Biochemist: The target is a KsgA/Dim1 family 16S ribosomal RNA methyltransferase from Alphaproteobacteria, and the binder is an antibody Fv.

Target sequence: MANPKQLGALFPSSRALARAMAKCALEGLNSQEKILELGAGTGRFTQALIEAGIPEHRLICIEIDPNLGMYLKKKFPKAKIVLGNACALEEALKAEQLSMNIGVVVSGLPMLNFPDLVQKEILRGCFKVLKSKGQFLQFTYSPFTSIRSQCFPLEKTRKCWVFNNFPPATIWSYVLE

Starting design: VH: DVQLQESGPSLVKPSQTLSLTCSVTGDSITKYEWSWIRKFPGNRLEYMGYVGHNDYTNYNPSLKSRISITRDTSKNQYYLDLNSVTTEDTATYYCANAWGLYWGQGTLVTVSA VL: DIVLTQSPATLSVTPGNSVSLSCRASQSVSSLLHWYQQKSHESPRLLIKFASIRASGIPSRFSGSGSGTDFTLSINSVETEDFGMYFCQQLSISPSTFGGGTKLEIK

Modelled complex:
Amino acid sequence: MANPKQLGALFPSSRALARAMAKCALEGLNSQEKILELGAGTGRFTQALIEAGIPEHRLICIEIDPNLGMYLKKKFPKAKIVLGNACALEEALKAEQLSMNIGVVVSGLPMLNFPDLVQKEILRGCFKVLKSKGQFLQFTYSPFTSIRSQCFPLEKTRKCWVFNNFPPATIWSYVLE
Amino acid sequence: DVQLQESGPSLVKPSQTLSLTCSVTGDSITKYEWSWIRKFPGNRLEYMGYVGHNDYTNYNPSLKSRISITRDTSKNQYYLDLNSVTTEDTATYYCANAWGLYWGQGTLVTVSA
Amino acid sequence: DIVLTQSPATLSVTPGNSVSLSCRASQSVSSLLHWYQQKSHESPRLLIKFASIRASGIPSRFSGSGSGTDFTLSINSVETEDFGMYFCQQLSISPSTFGGGTKLEIK
Repeated sequence: MANPKQLGALFPSSRALARAMAKCALEGLNSQEKILELGAGTGRFTQALIEAGIPEHRLICIEIDPNLGMYLKKKFPKAKIVLGNACALEEALKAEQLSMNIGVVVSGLPMLNFPDLVQKEILRGCFKVLKSKGQFLQFTYSPFTSIRSQCFPLEKTRKCWVFNNFPPATIWSYVLE
Repeated sequence: DVQLQESGPSLVKPSQTLSLTCSVTGDSITKYEWSWIRKFPGNRLEYMGYVGHNDYTNYNPSLKSRISITRDTSKNQYYLDLNSVTTEDTATYYCANAWGLYWGQGTLVTVSA
Repeated sequence: DIVLTQSPATLSVTPGNSVSLSCRASQSVSSLLHWYQQKSHESPRLLIKFASIRASGIPSRFSGSGSGTDFTLSINSVETEDFGMYFCQQLSISPSTFGGGTKLEIK
């Protein structure tokens, strides 16, 4: 599903985006809550979360690619690296036994590139595992286009934008009402 | 460097559809979202809308259902179709990325009987 | 729609002097405002993005400031190549809108 070349093509500007996402995640997080990262890839957002001050043991990272999953486990041994599909998030996390106490989901997935049914399944899983009033954070590369939320009563907030030599990004926060 | 070039007819008759092409070079159009902007006589600029990822669109409501912006990723091109034009649609049409960071040269389209 | 009001409509200046151009939004646009220069028969040239960030290749005599509803483009020591039209654009609220422009001309 995710194309590794697409992730690599974001390298020159992804540090700024990753830092902005981490800042937004920290603002929405209580001291005991965990962050769930979707599509952790090579761990760029993961690293930015740690650099922003989130203890590594409070990170849960979902990655579908077994090779990237092994890389992430070596790079972040204190984080919980789950090999799984974000479309089946509940199933991927059931073996963890805890409520996870997830305050924020950080998405590194190119959600707008997915079919609507895939977007719906990912959102459904996220809001089932998020605590009440928990935030789903997603970026887009457009001025006004955000995730379609027709199937969910979502409160959408533009948190910030990130600008550099590649297209600017907008960071959106979604909360289930 | 990303470069944009508009092409299409310079004269269109009222009630017809104005159709323009923007050819993009220097990068894949799949990385960005792409807009059309027009400048009327008298220096008024209007943001018409854009097309982006998964062919999502955002259109200026002032154009109602007259506007269609589409893309062809295999040709690295995107398009404007504006239906039912009148002389008030006479303008210079620009292609640009959706954030206004890269612009084409513009092409004047006159709507005249 | 967000209305952007640019003032003055025309600004006459002797080269070497400094000027400020105003763009006022009908409601807050945060910092999502661009400034463009457009000379006759040319496409708009991006000068300032996101209220205060100079675009690549823009001389340091151009600067932008403001947030919310009031924005300023400043040109220190105007050069003869700077004469032309200046527009602001907001990208905070759809549809994106442009100001009516300020013509900068030689005094």

What does the site look like?

Structural biologist: It is mostly loops, rich in aromatics and prolines. It takes in target Tyr141 to Arg148, much of the stretch from Arg158 to Thr170, and a patch around Leu112. Numbering is sequential along each chain and follows no antibody scheme. Every structure and binding outcome here is a prediction, with no measurement behind it.

Biochemist: Does VH Y32D + VL S30H + VL F50V make a better or a worse binder?

Structural biologist: VH Tyr32 rests on target Pro167, VL Ser30 grazes target Trp161, and VL Phe50 lies against target Phe163 and Pro168. The candidate is predicted to be a far worse binder, with no reliable placement on the target. Losing two aromatic contacts may be why, though the three mutations cannot be separated.

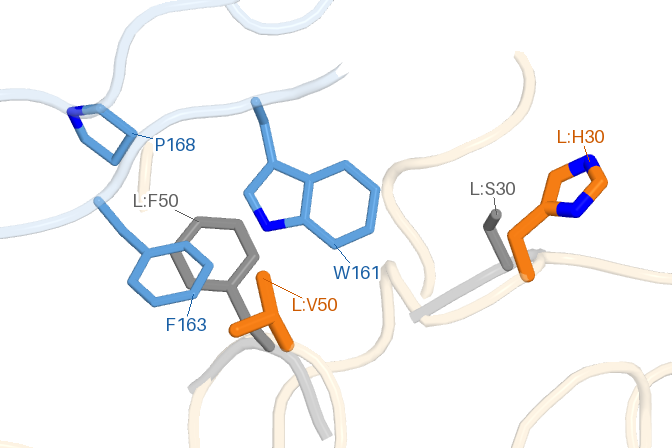
VL F50V + VL S30H is overlaid on the earlier pose near target Trp161, Phe163 and Pro168, with old side chains gray, new ones orange and target residues blue. In every panel, a dashed line is a polar contact in that particular model; the text goes by what most predictions agree on, which may be fewer bonds.

Biochemist: How would you characterise the effect of VL L32I + VL F50L + VL L91F?

Structural biologist: Besides VL Phe50, this changes VL Leu32, which meets target Trp161, and VL Leu91, which meets target Pro143. The predicted effect is strongly unfavourable, and no dependable complex emerges. All three positions stay hydrophobic, which suggests that shape matters too.

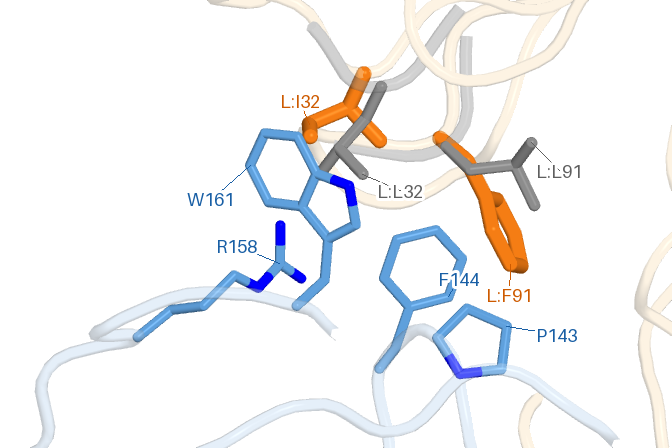
VL L91F + VL L32I is overlaid on the earlier pose beside target Pro143, Phe144, Arg158 and Trp161.

Biochemist: Suppose someone swaps in VL L91D alone. Is that an upgrade?

Structural biologist: That replaces the leucine against target Pro143, and it is a large predicted downgrade. The antibody finds no clear position, plausibly because a carboxylate is costly to bury against a nonpolar ring.

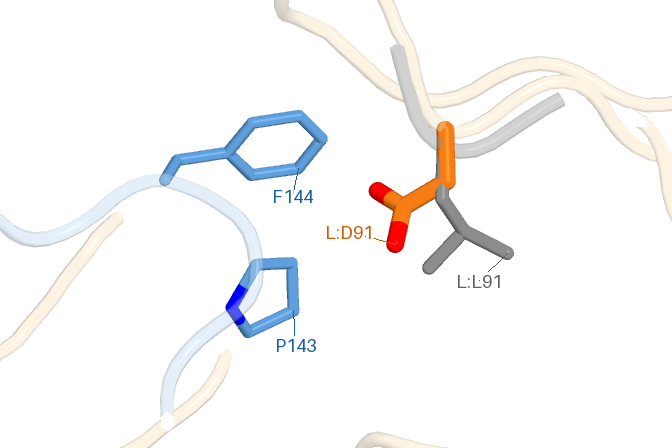
VL L91D is superimposed on the earlier pose near target Pro143 and Phe144.

Biochemist: Can VL S92K be regarded as beneficial?

Structural biologist: VL Ser92 hydrogen-bonds through its backbone to target Arg158. Yes, the mutation is predicted to be beneficial, and it enters the working design. Lysine keeps the backbone bond and also lies against target Trp161. Its long methylene chain probably reaches surface that serine cannot.

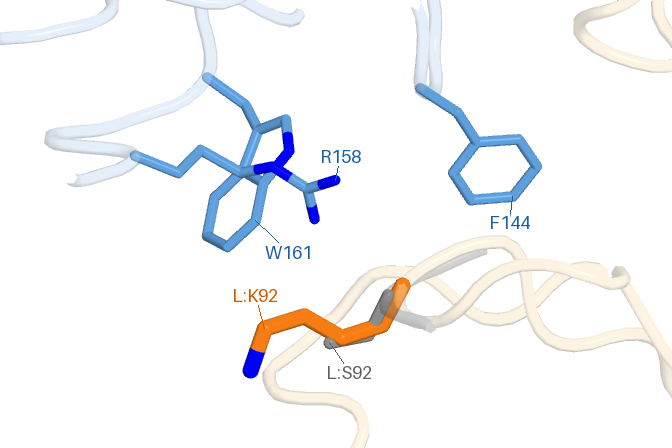
VL S92K is shown with target Phe144, Arg158 and Trp161.

Biochemist: Following VH Y56S, how does the candidate compare with the working design?

Structural biologist: VH Tyr56 sits against target Leu112 and Thr145 and hydrogen-bonds to target Asp116 and Gln119. The candidate is predicted to bind worse. Serine only brushes target Thr145 and Arg148, so a hydroxyl apparently cannot stand in for the ring's reach and surface.

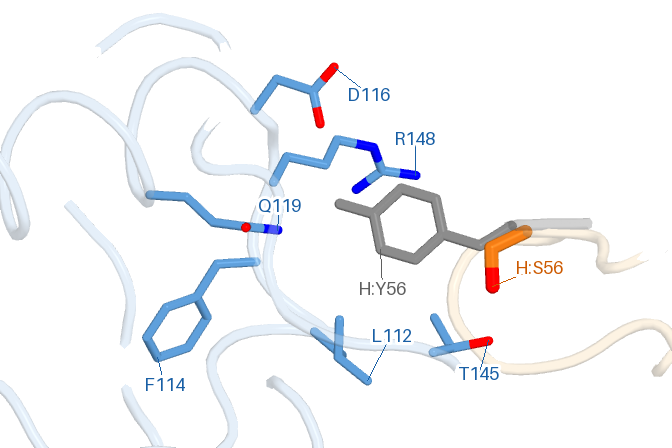
VH Y56S is shown among target Leu112, Asp116, Gln119, Thr145 and Arg148.

Biochemist: Does VL S30M + VL K92W hold onto the target as well as the working design?

Structural biologist: Both old residues contact target Trp161, and VL Lys92 has its backbone bond to target Arg158. No, it is expected to hold less well. Those contacts survive, and the tryptophan also leans on target Arg158. Elsewhere, VH Asn54 gains contact with target Asn113, but hydrogen bonds from VH Tyr50 to target Ser142 and from VH His53 to target Asn113 disappear, perhaps outweighing the gains.

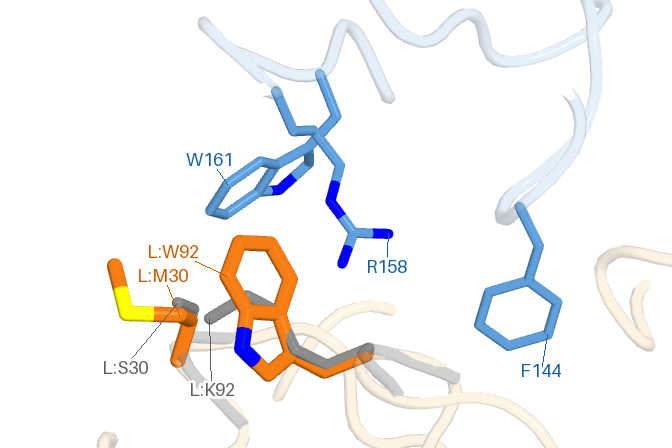
VL K92W + VL S30M appears beside target Phe144, Arg158 and Trp161.

Biochemist: Could you assess whether VH Y102H gives a better or a worse binder?

Structural biologist: VH Tyr102 only skims target Phe166. Neither: predicted binding stays comparable, and the tyrosine stays. Histidine makes no lasting contact, while VH Asn54 gains target Asn113 and VL Ser31 loses target Phe163. There seems little at stake at this edge.

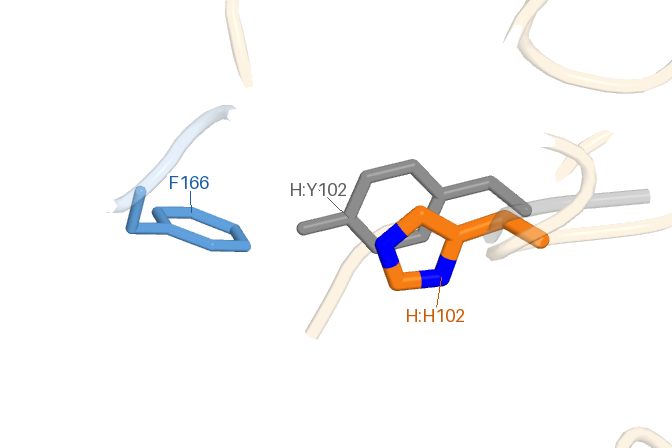
VH Y102H appears beside target Phe166.

Biochemist: What effect does VL L91K have on binding?

Structural biologist: In the working design, VL Leu91 lightly touches target Pro143 and Phe144. Predicted binding suffers badly, with no trustworthy pose. Both charges now fare poorly here, suggesting that the position needs a nonpolar side chain even when its direct contact is light.

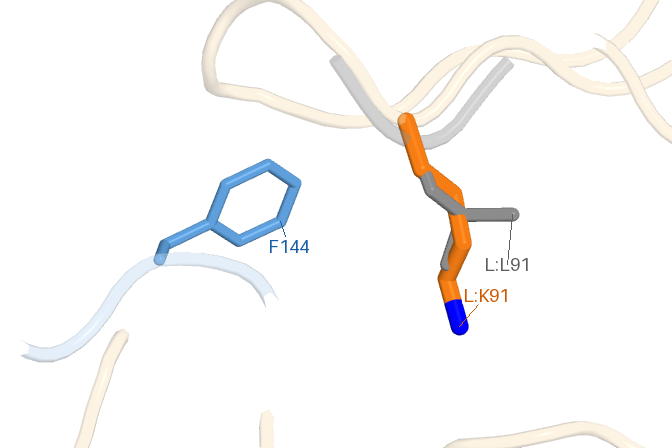
VL L91K is overlaid on the earlier pose next to target Phe144.

Biochemist: Would VH H53N + VL S30E + VL K92S be an upgrade?

Structural biologist: VH His53 contacts target Leu112 and Asn113, hydrogen-bonding to the latter, and both VL residues touch target Trp161. No, it is a predicted downgrade. Asparagine keeps the hydrogen bond, and glutamate adds a salt bridge to target Arg158. However, VL Ser92 no longer reaches target Trp161, and VH Tyr50 loses interactions along target Ser142 to Phe144. The salt bridge apparently does not compensate.

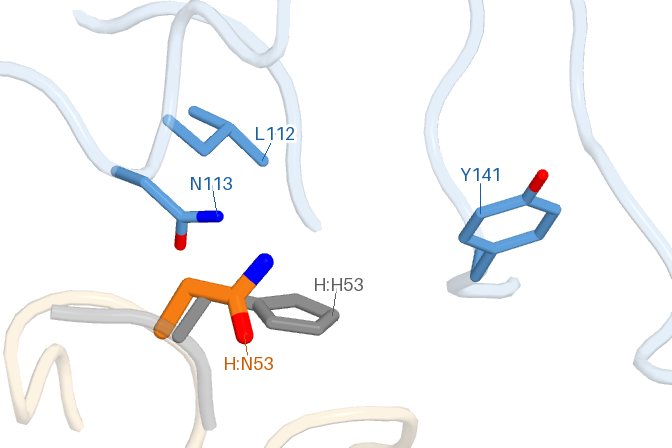
VH H53N is shown with target Leu112, Asn113 and Tyr141.

Biochemist: Is VL L32A beneficial for engaging the target?

Structural biologist: VL Leu32 nestles against target Trp161 and Phe163. No, the mutation is predicted to be highly detrimental, leaving no convincing complex. Alanine is probably too short to fill the space beside those rings.

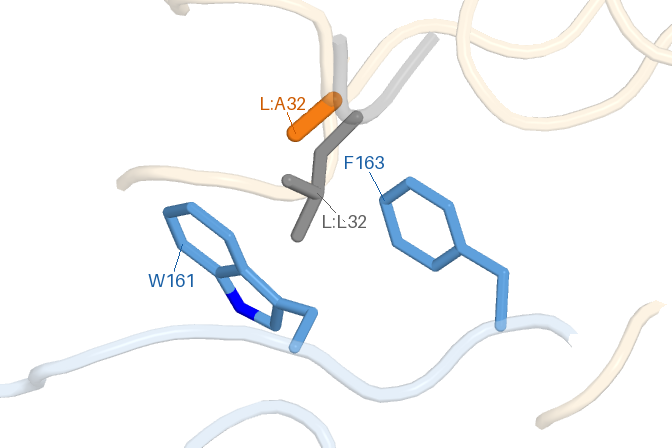
VL L32A is superimposed on the earlier pose near target Trp161 and Phe163.

Biochemist: How does VH Y32Q + VH H53M + VL S30M compare with the working design?

Structural biologist: VH Tyr32 covers target Phe166 and Pro167, VH His53 meets target Leu112 and Asn113, and VL Ser30 meets target Trp161. The candidate is predicted to bind comparably and is not kept. Glutamine just grazes target Phe166, while the methionines retain target Leu112 and Trp161. The contacts do not explain why the losses cost so little.

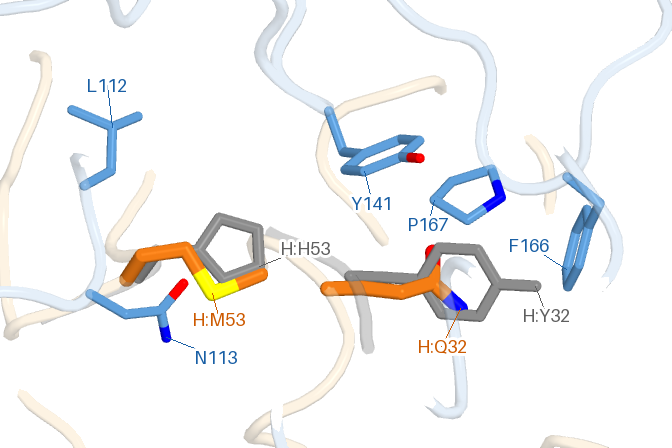
VH H53M + VH Y32Q is shown with target Leu112, Asn113, Phe166 and Pro167.

Biochemist: Does VH Y32Q + VH H53M + VL K92W hold on as well as the working design?

Structural biologist: The VH residues start from those same contacts, and VL Lys92 engages target Arg158 and Trp161. Yes, it is predicted to hold even better, and all three mutations join the working design. VH Gln32 rests on target Pro167, VH Met53 on target Leu112 and Tyr141, and VL Trp92 on target Arg158, keeping its backbone bond.

VH Tyr50 loses interactions along target Ser142 to Phe144, but VH Glu33 gains a hydrogen bond to target Thr145, and VH Trp99 gains one to the backbone of target Pro168, plus contact with Ala169. Since each mutation also appears in a candidate that does not improve, the benefit probably comes from the combination reseating the interface.

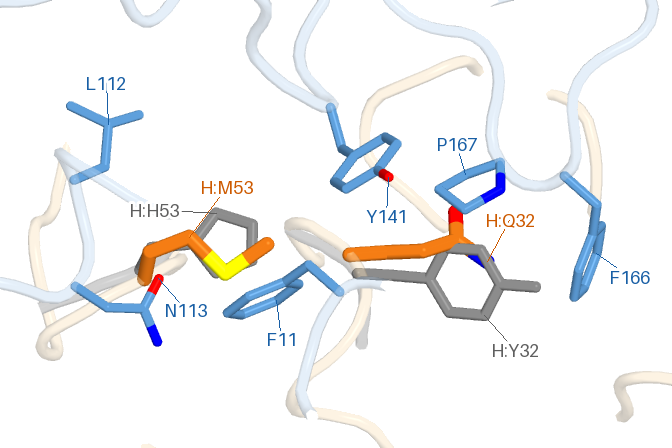
VH H53M + VH Y32Q appears among target Leu112, Asn113, Tyr141, Phe166 and Pro167.

Biochemist: Does VL F50L alone turn this into a better or a worse binder?

Structural biologist: VL Phe50 spans target Trp161, Phe163 and Pro168. The prediction is a far worse binder. Leucine reaches only target Phe163, which VL Ile53 stops touching. VH Trp99 and VH Leu101 pick up contacts in this patch, but apparently cannot replace one broad ring bridging it.

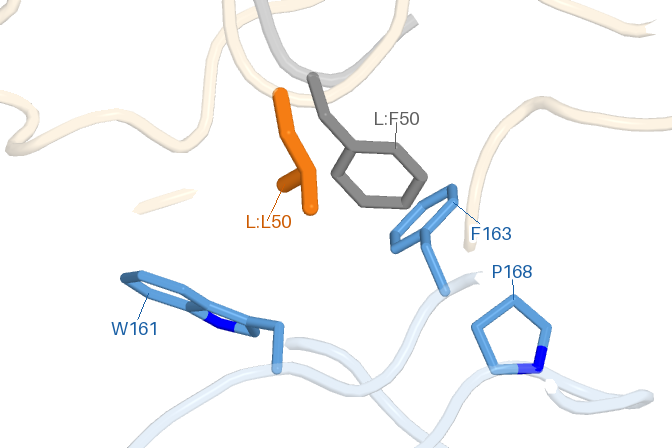
VL F50L is shown with target Trp161, Phe163 and Pro168.

Biochemist: Characterise the effect of VH T30V + VH Y56N.

Structural biologist: VH Thr30 has no stable contact, while VH Tyr56 now lies against target Thr145 and Arg148, hydrogen-bonding to the arginine. The computed effect is very unfavourable. Valine merely brushes target Phe11, asparagine brushes target Leu112, and VH Tyr102 loses target Phe166. Removing VH Tyr56 is a likely contributor, given the serine result, though the valine may share the blame.

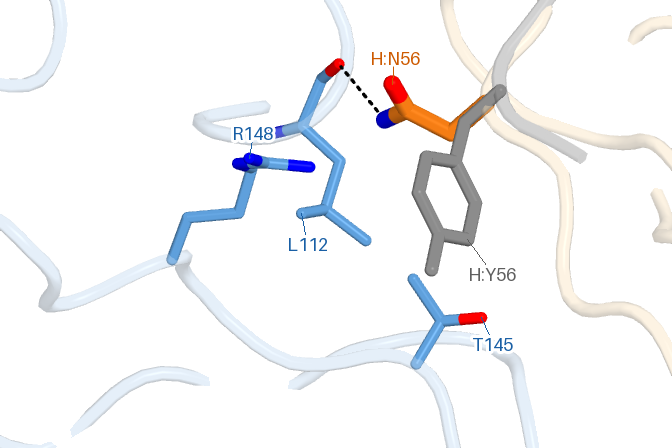
VH Y56N appears beside target Leu112, Thr145 and Arg148.

Biochemist: Suppose VH A98V + VL S94V goes in. Is that an upgrade?

Structural biologist: VH Ala98 scarcely reaches target Pro143, and VL Ser94 touches target Phe144. Yes, it is a predicted upgrade, and both mutations are carried forward. VH Val98 presses on target Pro143 and Phe144, and VL Val94 on Phe144, although VH Met53 loses target Tyr141 and VL Ser96 loses target Phe144. The valines probably fit this nonpolar loop more snugly, but neither can be credited alone.

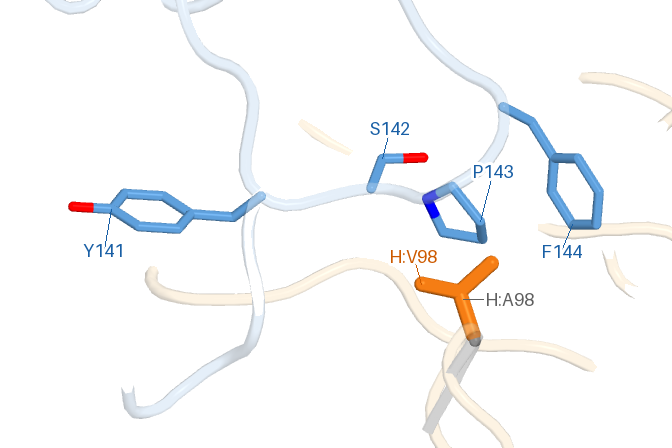
VH A98V is shown with target Tyr141, Ser142, Pro143 and Phe144.

Biochemist: Can VH N54L + VH Y56N + VH W99L be considered beneficial?

Structural biologist: VH Asn54 hydrogen-bonds to the backbone of target Phe114, and VH Tyr56 meets target Thr145 and Arg148. VH Trp99 bridges target Tyr141 to Pro143 and Pro168 to Ala169, hydrogen-bonding to the backbone of both stretches. No, the set is predicted to be severely detrimental, with no credible pose. It probably removes too much packing and hydrogen bonding at once.

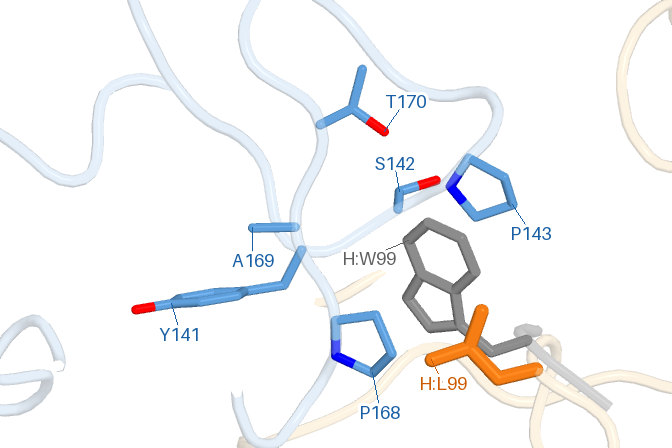
VH W99L is overlaid on the earlier pose among target Tyr141, Ser142, Pro143, Pro168 and Ala169.

Biochemist: Following VL L32F, how does binding compare with the working design?

Structural biologist: VL Leu32 lies against target Trp161. The candidate is predicted to bind worse, even though phenylalanine keeps that contact and adds target Pro143. The contacts alone do not explain this; the rigid ring may fit less comfortably.

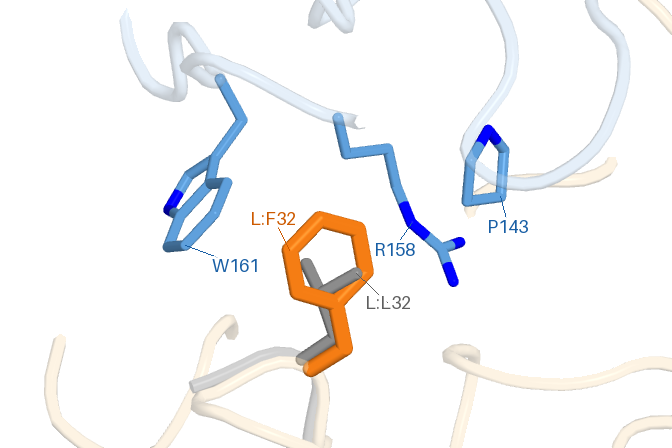
VL L32F appears beside target Pro143, Arg158 and Trp161.

Biochemist: Which design comes out best overall?

Structural biologist: The one carrying VH Y32Q + VH H53M + VH A98V + VL S92W + VL S94V. It is predicted to bind far better than the start, and its interface is modelled with confidence.

Final design: VH: DVQLQESGPSLVKPSQTLSLTCSVTGDSITKQEWSWIRKFPGNRLEYMGYVGMNDYTNYNPSLKSRISITRDTSKNQYYLDLNSVTTEDTATYYCANVWGLYWGQGTLVTVSA VL: DIVLTQSPATLSVTPGNSVSLSCRASQSVSSLLHWYQQKSHESPRLLIKFASIRASGIPSRFSGSGSGTDFTLSINSVETEDFGMYFCQQLWIVPSTFGGGTKLEIK

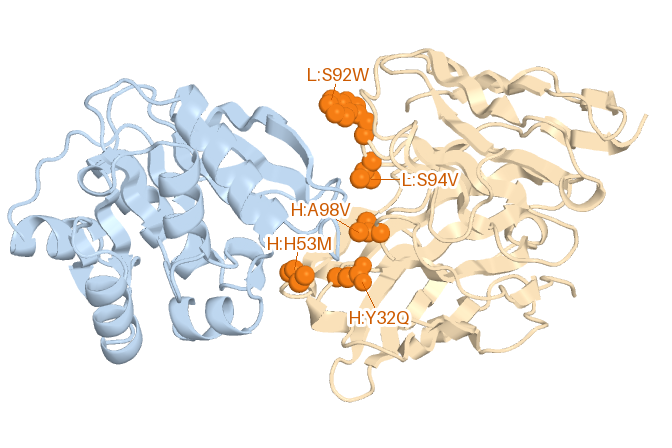
The whole final complex shows the target in pale blue and the binder in pale orange, with side chains that differ from the start as orange spheres.

Biochemist: So what does this target want from a binder?

Structural biologist: The predictions favour aromatics that span several target residues: VL Phe50 across target Trp161, Phe163 and Pro168, and VH Tyr56 against target Thr145 and Arg148. VH Trp99 looks central too, though it is never changed alone. Around target Pro143 and Phe144, they favour aliphatic side chains, namely VL Leu91 with the pair VH Val98 and VL Val94. Beside target Trp161, VL Leu32 does better than either alanine or phenylalanine.

VH Glu33, VH Tyr50 and VH Asn54 supply hydrogen bonds, as does the backbone of VL Trp92. That tryptophan is favoured in company with VH Gln32 and VH Met53, while lysine there improves on serine by itself.

The predictions argue against either charge at VL position 91, against trading VL Phe50 or VH Tyr56 for smaller side chains, and against assuming that an added contact or salt bridge improves the interface as a whole.